# Side-chain replacements in an antibody Fv designed against bacterial ribonuclease P protein

Target, the protein component of bacterial ribonuclease P: MLPRGNRLTSKRDFERVKQKGTLFNKGSIGLSVYNRGDQKPTRVGIIVSLKVSKKAVDRNKIKRMIRESIRRKLDSFKKGYDIVFLTKTSIIDKDSKSVDGNIANLLERGGLVEK

Starting Fv, numbered sequentially along each chain: VH: EVQLQESGPSLVKPSQTLSLTCSVTGDSITQNKWSWIRKFPGNKLEYMGYIKRKDKKYYHPSLKSRISITRDTSKNQYYLQLNSVTTEDTATYYCASLRRGVWGAGTTVTVSS VL: DIVLTQSPATLSVTPGDSVSLSCRASQSVDDYLHWYQQKSHESPRLLIKYTTERHSGIPSRFSGSGSGTDFTLSINSVETEDFGMYFCQQSQSDPYTFGGGTKLEIK

The two are predicted to dock like this:
């Protein structure tokens, strides 16, 4: 579970990131990055659509896998961003190592972590 | 606008310590990764190491016994020390923030008696 | 260490020609492959990051492609200001390494 200050929760904030953010893609994962322009903690949202799986247990497993990868990297995050991870249907077939590598790539390209 | 500028001696005698300063403007050196790269005669580039957030550092294995990268946050500067230099350390030295595409102008250091 | 081999070592062309510069990695670098230009007496200039992403301010005649171990920088219709050295650089693993360079020169 991500710390409370690092969670993107409101529908309005999700929509802002989806509409105004810069989108990056790697494998079965996308990342939309919105720079708030402040120094408050970066907030993270995760969307796993019904198109990936109709079963909630599957979608929750995928969310957990992504959340765990993010948790291990939070110490390296720059402040001041709202970011949303988006999943493509092919993510159902990916293991945690593959997902972790793609998340690391996206965070770096999106400017959230240093290279 | 981020800018980097190297400063230090242009001539160093063998066995001495090479010391260079990178002055950074337009960004805080407490954020991001700050690198040292050198270019040998013959156009070979070598990544020497970096300093980043929380004073974390990386050094090229071939230099690990002789290199030190440090910083002074009050001056917004970071430094390269290379001990026990030989003529093989003759190169142009750059400070850089690589993925941001920002490099200093470079400073040529000759190691000679 | 990951070795990057650039070819050709020298490429002689006339302005207006289109060219491709090769970079091969000794092991996979995924998409962590970047391209730099360096003209005489200048600092390196970032052209392409992460294989295909043009850096801000870089003309569209520059493009990158490839993956894993085989990478290409393409210059469509070379201009006179494009002559100089080109280096690839990998950031997949420490130590970061550079290729030996390709010199692009006027024919």
């Amino acid at each position: 579970m991500l710390p409370r200050g690092n969670r993107l929760t409101s529908k309005r904030d999700f929509e802002r990131v989806k509409q105004k953010g810069t989108l990056f893609n790697k494998g079965s994962i996308g990342l939309s990055v919105y720079n708030r322009g402040d120094q408050k903690p970066t907030r993270v949202g995760i969307i796993v659509s019904l198109k990936v799986s109709k079963k909630a247990v599957d979608r929750n497993k995928i969310k957990r896998m992504i959340r765990e990868s993010i948790r291990r990297k939070l110490d390296s995050f720059k402040k001041g961003y709202d970011i949303v991870f988006l999943t493509k249907t092919s993510i159902i077939d990916k293991d945690s190592k593959s997902v972790d590598g793609n998340i690391a790539n996206l965070l770096e390209r999106g400017g959230l972590v240093e290279k | 606008e981020v800018q980097l500028q190297e400063s230090g001696p242009s001539l160093v005698k063998p066995s001495q310590t090479l010391s260079l300063t990178c002055s950074v403007t337009g960004d805080s050196i407490t954020q991001n990764k700050w690198s040292w790269i050198r270019k040998f005669p013959g156009n070979k580039l070598e990544y020497m190491g970096y300093i980043k957030r929380k004073d974390k550092k990386y050094y090229h294995p071939s230099l690990k016994s002789r290199i030190s990268i440090t910083r002074d946050t009050s001056k917004n500067q970071y430094y390269l020390q290379l001990n026990s230099v030989t003529t093989e350390d003759t190169a142009t030295y750059y400070c850089a923030s690589l993925r941001r595409g920002v490099w200093g102008a470079g400073t040529t250091v000759t190691v000679s008696s | 260490d990951i070795v990057l081999t650039q070819s050709p070592a020298t490429l002689s062309v006339t302005p207006g020609d289109s060219v491709s510069l090769s970079c091969r990695a000794s092991q996979s670098v995924d998409d962590y492959l970047h391209w730099y230009q360096q003209k005489s007496h200048e600092s390196p200039r970032l052209l392409i990051k992460y294989t295909t992403e043009r850096h801000s301010g870089i003309p569209s005649r520059f493009s990158g492609s490839g993956s894993g171990t085989d990478f290409t920088l393409s210059i469509n219709s070379v201009e006179t200001e494009d002559f100089g050295m080109y280096f690839c650089q990998q950031s997949q693993s420490d130590p970061y390494t550079f290729g030996g360079g390709t010199k692009l020169e006027i024919k």

Nothing was tested experimentally; all structures and effects on binding were computational predictions.

## Step 1: light-chain D31E and Y50F

With light-chain D31E and Y50F, predicted binding ranked far below that of the starting design, which remained the template (the best design so far). E31 kept the salt bridge to target K26 and hydrogen bond to N105, and also paired with R109. F50 still lay against target E108 and R109 but lacked the hydroxyl that had bonded to E108. These contacts did not reveal which replacement was responsible.

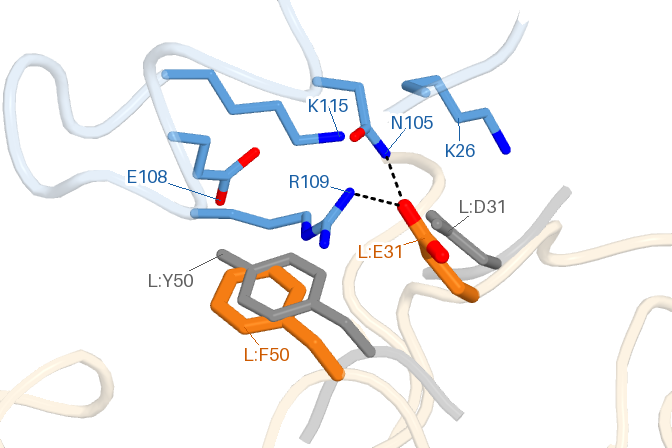
Light-chain D31E and Y50F (old side chains gray, new ones orange) with target K26, N105, E108 and R109 (blue). Here and below, any dashes link polar atoms that lie close in one sampled model; the description keeps to bonds found in a majority of the models.

## Step 2: light-chain S91Q

The modelled interface after light-chain S91Q was much less stable, and the replacement was dropped. Serine had only grazed target E108 and K115, and glutamine grazed E108 alone. So small a change in contacts left the penalty unexplained.

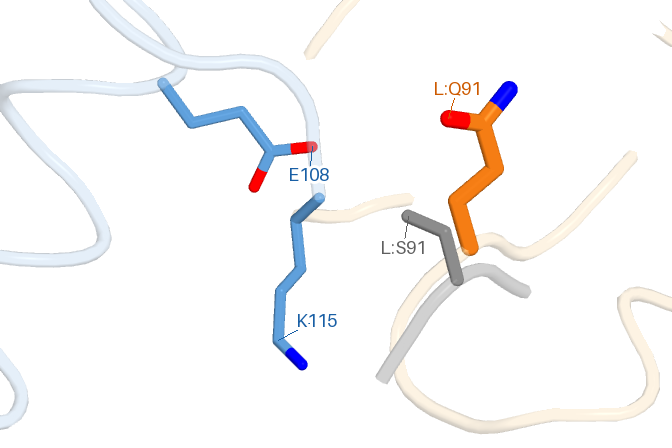
Light-chain S91Q with target E108 and K115.

## Step 3: heavy-chain R99L and light-chain Y96N

Taken together, heavy-chain R99L and light-chain Y96N were predicted to be binding-neutral, and the template stayed. R99 had rested against target K115 and Y96 had hydrogen-bonded to its backbone, whereas neither new residue made a lasting contact. The bond from light-chain Y50 to target E108 also disappeared, suggesting that these interactions were dispensable here.

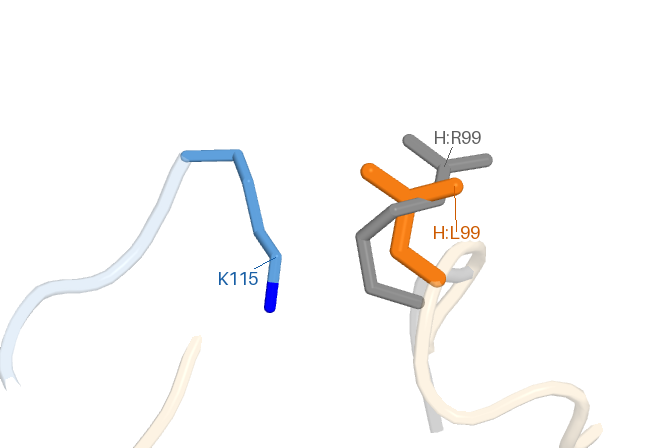
Heavy-chain R99L with target K115.

## Step 4: heavy-chain N32L and K33R

With heavy-chain N32L and K33R, the design ranked above the template in predicted binding and replaced it. Position 32 traded a hydrogen bond to target K78 for packing against K78, V113 and E114, whose aliphatic portions plausibly suited leucine. R33 kept the hydrogen bond to the target K115 backbone and added a backbone hydrogen bond with E114.

Nearby, heavy-chain D27 gained a salt bridge to target K78, while heavy-chain Q31 settled against that lysine and bonded to the target K79 backbone. CDR-H1 thus seemed better seated, although neither replacement could be credited separately.

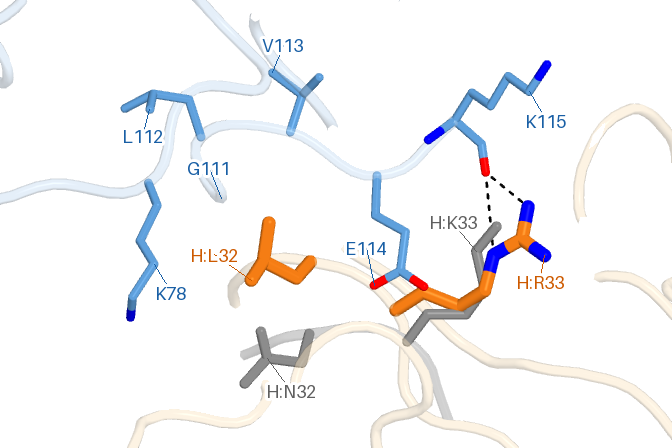
Heavy-chain N32L and K33R with target K78, V113, E114 and K115.

## Step 5: heavy-chain R53L and light-chain Y50L

The interface after heavy-chain R53L and light-chain Y50L was computed to be far less stable, so neither was kept. L53 gave up the salt bridge to target D75 and touched only S76. L50 stayed against target R109 but lost both packing and hydrogen bonding with E108. Either site could have contributed.

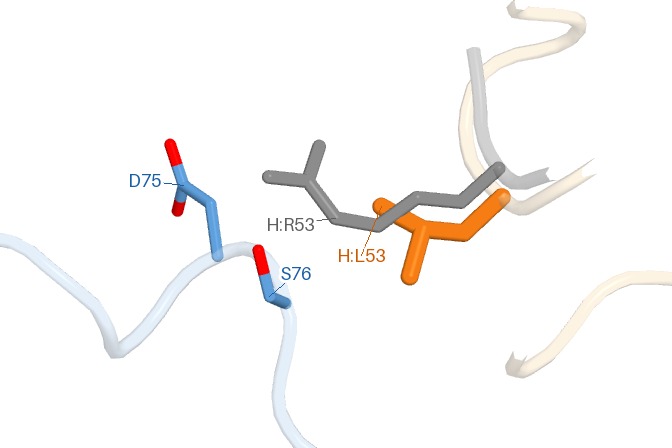
Heavy-chain R53L with target D75 and S76.

## Step 6: light-chain Y32A

Taken on its own, light-chain Y32A was predicted to disfavor binding and was discarded. Tyrosine had leaned on target N105, whereas alanine held no consistent contact, probably because its methyl group could not span the gap.

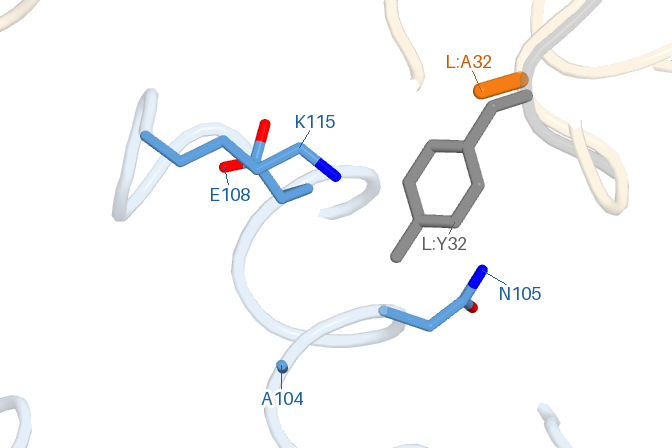
Light-chain Y32A with target A104, N105, E108 and K115.

## Step 7: heavy-chain R100L and light-chain Y32F

With heavy-chain R100L and light-chain Y32F, expected binding fell far below the template's, and the pair was rejected. L100 removed a positive charge near target K78, and F32 touched target E108 and K115 as well as N105. Both changes looked harmless, so they did not explain the result. The hydrogen bond from light-chain Y50 also shifted to the backbone of target E108.

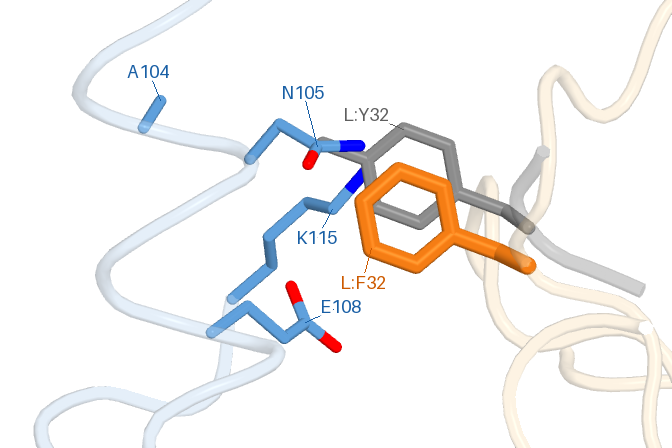
Light-chain Y32F with target N105, E108 and K115.

## Step 8: heavy-chain L32V

The predicted interface after heavy-chain L32V was less stable, and leucine stayed. Valine reached target E114 but no longer K78 or V113, and heavy-chain D27 and Q31 lost their hold on target K78 and K79. The shorter, β-branched side chain apparently supported the surrounding loop less well.

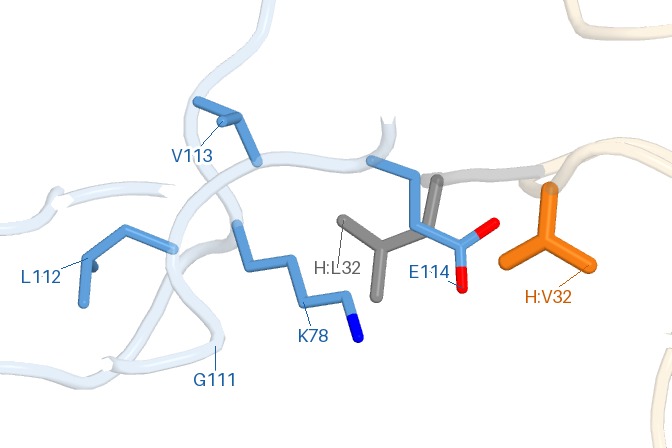
Heavy-chain L32V with target K78, V113 and E114.

## Step 9: light-chain D31H and Y32F

Together, light-chain D31H and Y32F were predicted to disfavor binding strongly and were not retained. D31 had paired with target K26 and bonded to N105, which light-chain Y32 also touched. The variant could not be placed reliably on the target, so its contacts were unknown; loss of the negative charge was one possible cause.

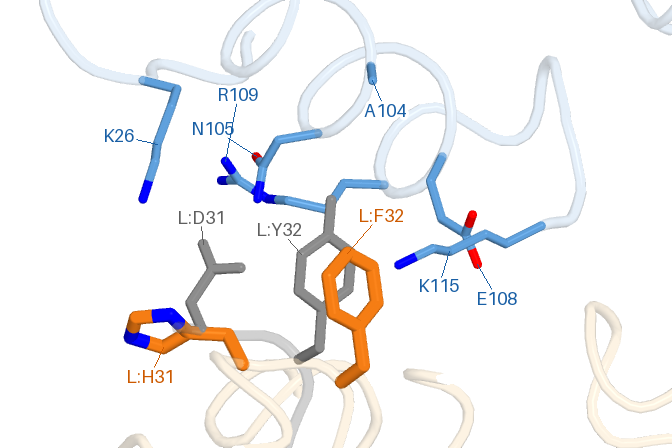
Light-chain D31H and Y32F with target K26, N105 and E108.

## Step 10: light-chain Y50L

With light-chain Y50L alone, the design ranked far below the template as a predicted binder and was set aside. Leucine again touched target R109 but lost E108, and new contacts elsewhere did not compensate. This replacement could have accounted for step 5, leaving the effect of heavy-chain R53L unresolved.

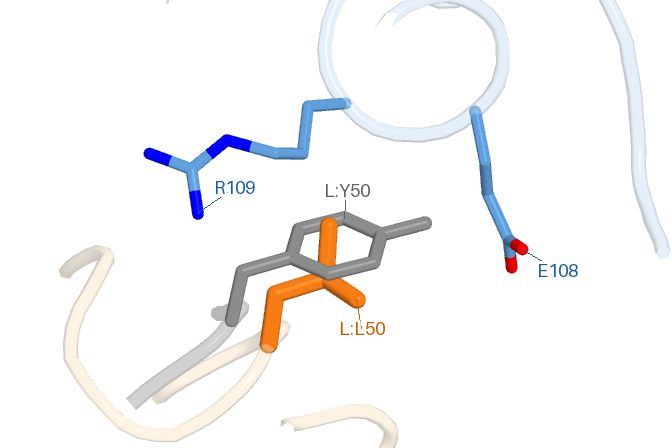
Light-chain Y50L with target E108 and R109.

## Step 11: light-chain Y32D and Y96S

The interface after light-chain Y32D and Y96S was expected to be much less stable, and the template stood. Y32 had lain against target N105, while Y96 had merely brushed target E114 and K115. No trustworthy arrangement of the new complex emerged. Removing the ring at position 32 may have contributed, as step 6 suggested.

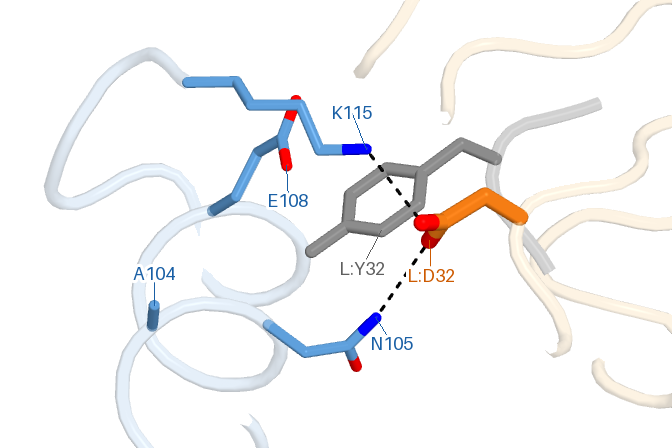
Light-chain Y32D with target N105, E108 and K115.

## Step 12: heavy-chain R100N and light-chain S91I

As a pair, heavy-chain R100N and light-chain S91I strongly disfavored computed binding and were dropped. R100 had sat near target K78 and S91 had skimmed target K115; neither successor engaged the target steadily. Light-chain Y50 also lost its bond to target E108. As in step 7, relieving the like-charge contact brought no net benefit, although the accompanying replacement could have masked one.

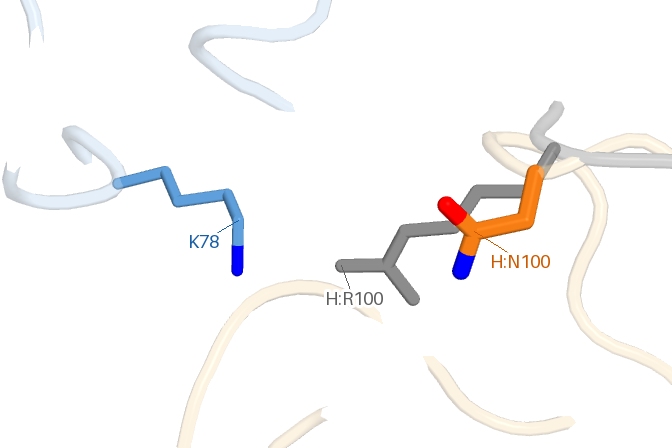
Heavy-chain R100N with target K78.

## Step 13: light-chain D31Q and S91Q

With light-chain D31Q and S91Q, predicted binding ranked far below the template's, and neither was adopted. D31Q removed the charge facing target K26, but the modelled complex was too uncertain for new contacts to be read. Because S91Q had been very costly alone, the loss could not be assigned to D31Q.

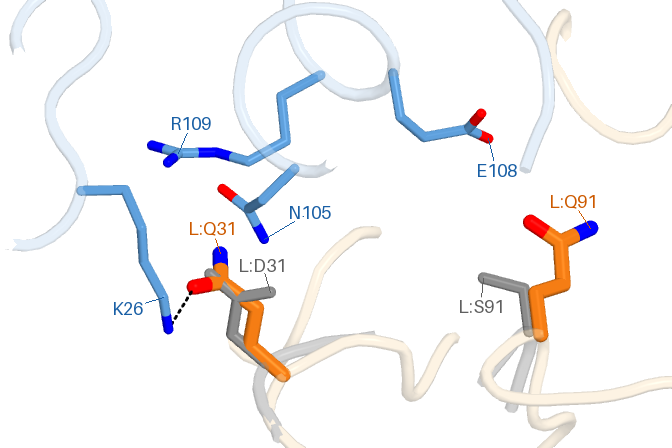
Light-chain D31Q and S91Q with target K26, N105, E108 and R109.

## Step 14: light-chain Y50F

The modelled interface after light-chain Y50F was more stable, and this design became the template. Phenylalanine gave up the hydrogen bond to target E108 but, unlike leucine, stayed against both E108 and R109. The ring therefore seemed to matter, while the hydroxyl may not have repaid the cost of shedding water. This pointed to light-chain D31E as the liability in step 1, although the heavy chain had changed since.

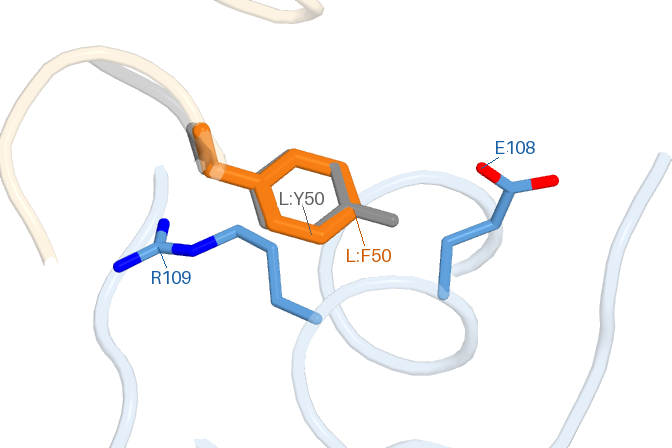
Light-chain Y50F with target E108 and R109.

## Step 15: light-chain E53Y

By itself, light-chain E53Y was predicted to disfavor binding and was not kept. Glutamate had touched target F24 and formed a salt bridge with R109. Tyrosine lay against that arginine and hydrogen-bonded to it, which apparently did not make up for the lost charge pair and F24 contact.

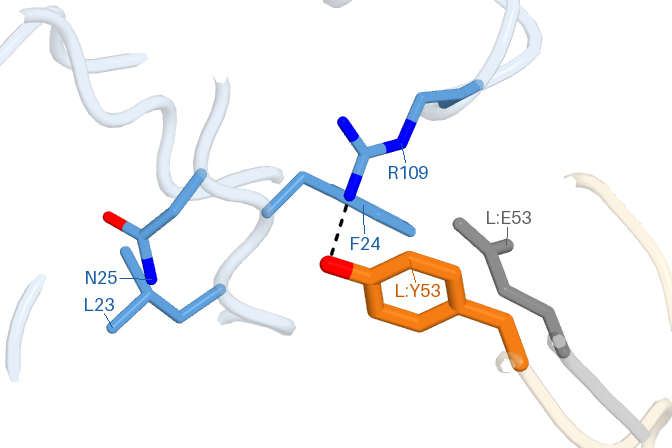
Light-chain E53Y with target F24 and R109.

## Step 16: heavy-chain R33Q and K54R

With heavy-chain R33Q and K54R, computed binding ranked far below the template's, and both were discarded. R54 preserved the salt bridge to target D75. Q33 kept its contacts with target E114 but lost the bond to the K115 backbone. A positive charge plausibly suited this acidic spot, formed by E114 and the target's C-terminus, but R33Q was not tested alone.

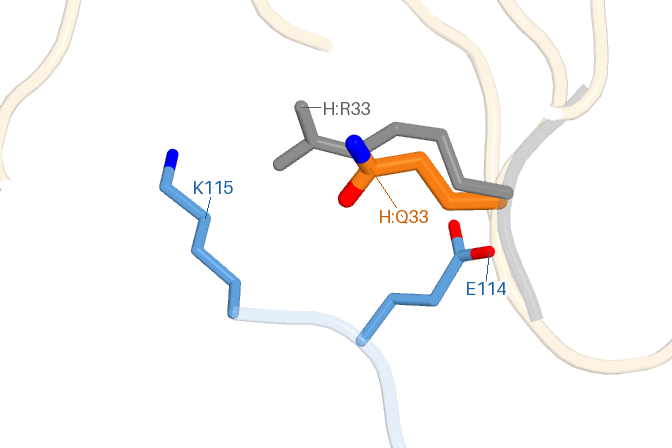
Heavy-chain R33Q with target E114 and K115.

## Step 17: heavy-chain L32W

The interface after heavy-chain L32W was predicted to be less stable, so leucine remained. Tryptophan kept leucine's partners and also reached target L112, yet heavy-chain D27 and Q31 disengaged from target K78 and K79, as they had with valine. Fit within the loop seemed more important than added bulk.

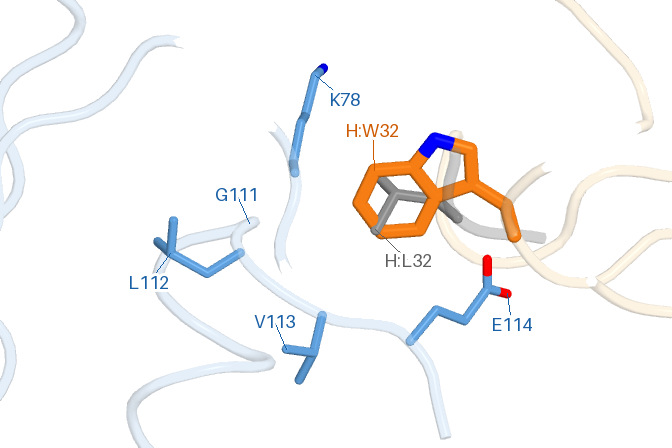
Heavy-chain L32W with target K78, L112, V113 and E114.

## Step 18: heavy-chain K52H

Taken on its own, heavy-chain K52H appeared binding-neutral in the prediction, and the template was unchanged. Lysine had scarcely reached target E114 and K115, whereas histidine hydrogen-bonded to their backbone. The added bonding brought no evident advantage.

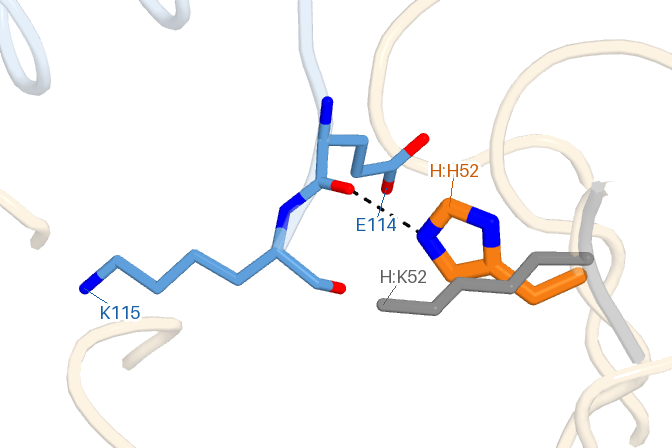
Heavy-chain K52H with target E114 and K115.

## Final design: heavy-chain N32L and K33R with light-chain Y50F

The best design came from step 14. It ranked far above the starting Fv in predicted binding, and its interface was modelled with confidence.

Final sequence: VH: EVQLQESGPSLVKPSQTLSLTCSVTGDSITQLRWSWIRKFPGNKLEYMGYIKRKDKKYYHPSLKSRISITRDTSKNQYYLQLNSVTTEDTATYYCASLRRGVWGAGTTVTVSS VL: DIVLTQSPATLSVTPGDSVSLSCRASQSVDDYLHWYQQKSHESPRLLIKFTTERHSGIPSRFSGSGSGTDFTLSINSVETEDFGMYFCQQSQSDPYTFGGGTKLEIK

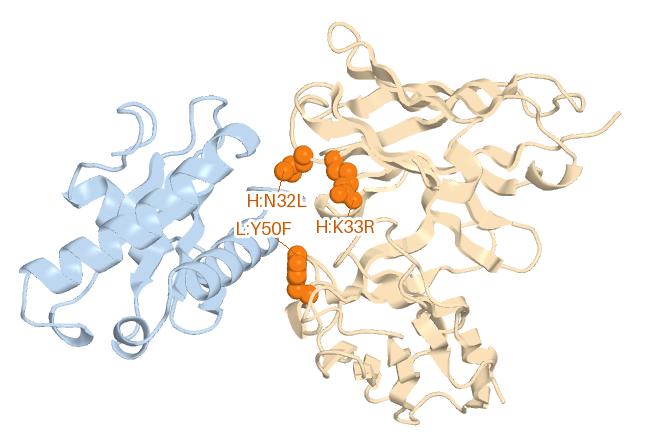
The final complex, with the target pale blue, the binder pale orange and the side chains of heavy-chain N32L and K33R and light-chain Y50F as orange spheres.

In the heavy chain, the predictions favored leucine at 32, against target K78, V113 and E114, together with arginine at 33 beside the target's C-terminus. Heavy-chain D27 and Q31 supported this patch, while basic R53 and K54 paired with target D75.

In the light chain, they favored phenylalanine at 50 against target E108 and R109, tyrosine at 32 against target N105, and glutamate at 53 opposite target R109. Light-chain D30 and D31 paired with target K26; every change to D31 fared poorly, although none was made alone.

The predictions argued against valine or tryptophan at heavy-chain 32, removing the rings at light-chain 32 or 50, and enlarging light-chain S91. Replacing heavy-chain R100, or neutralizing heavy-chain R33, was suspect on paired evidence only. Overall, they favored well-fitted side chains and complementary charges over extra hydrogen bonds.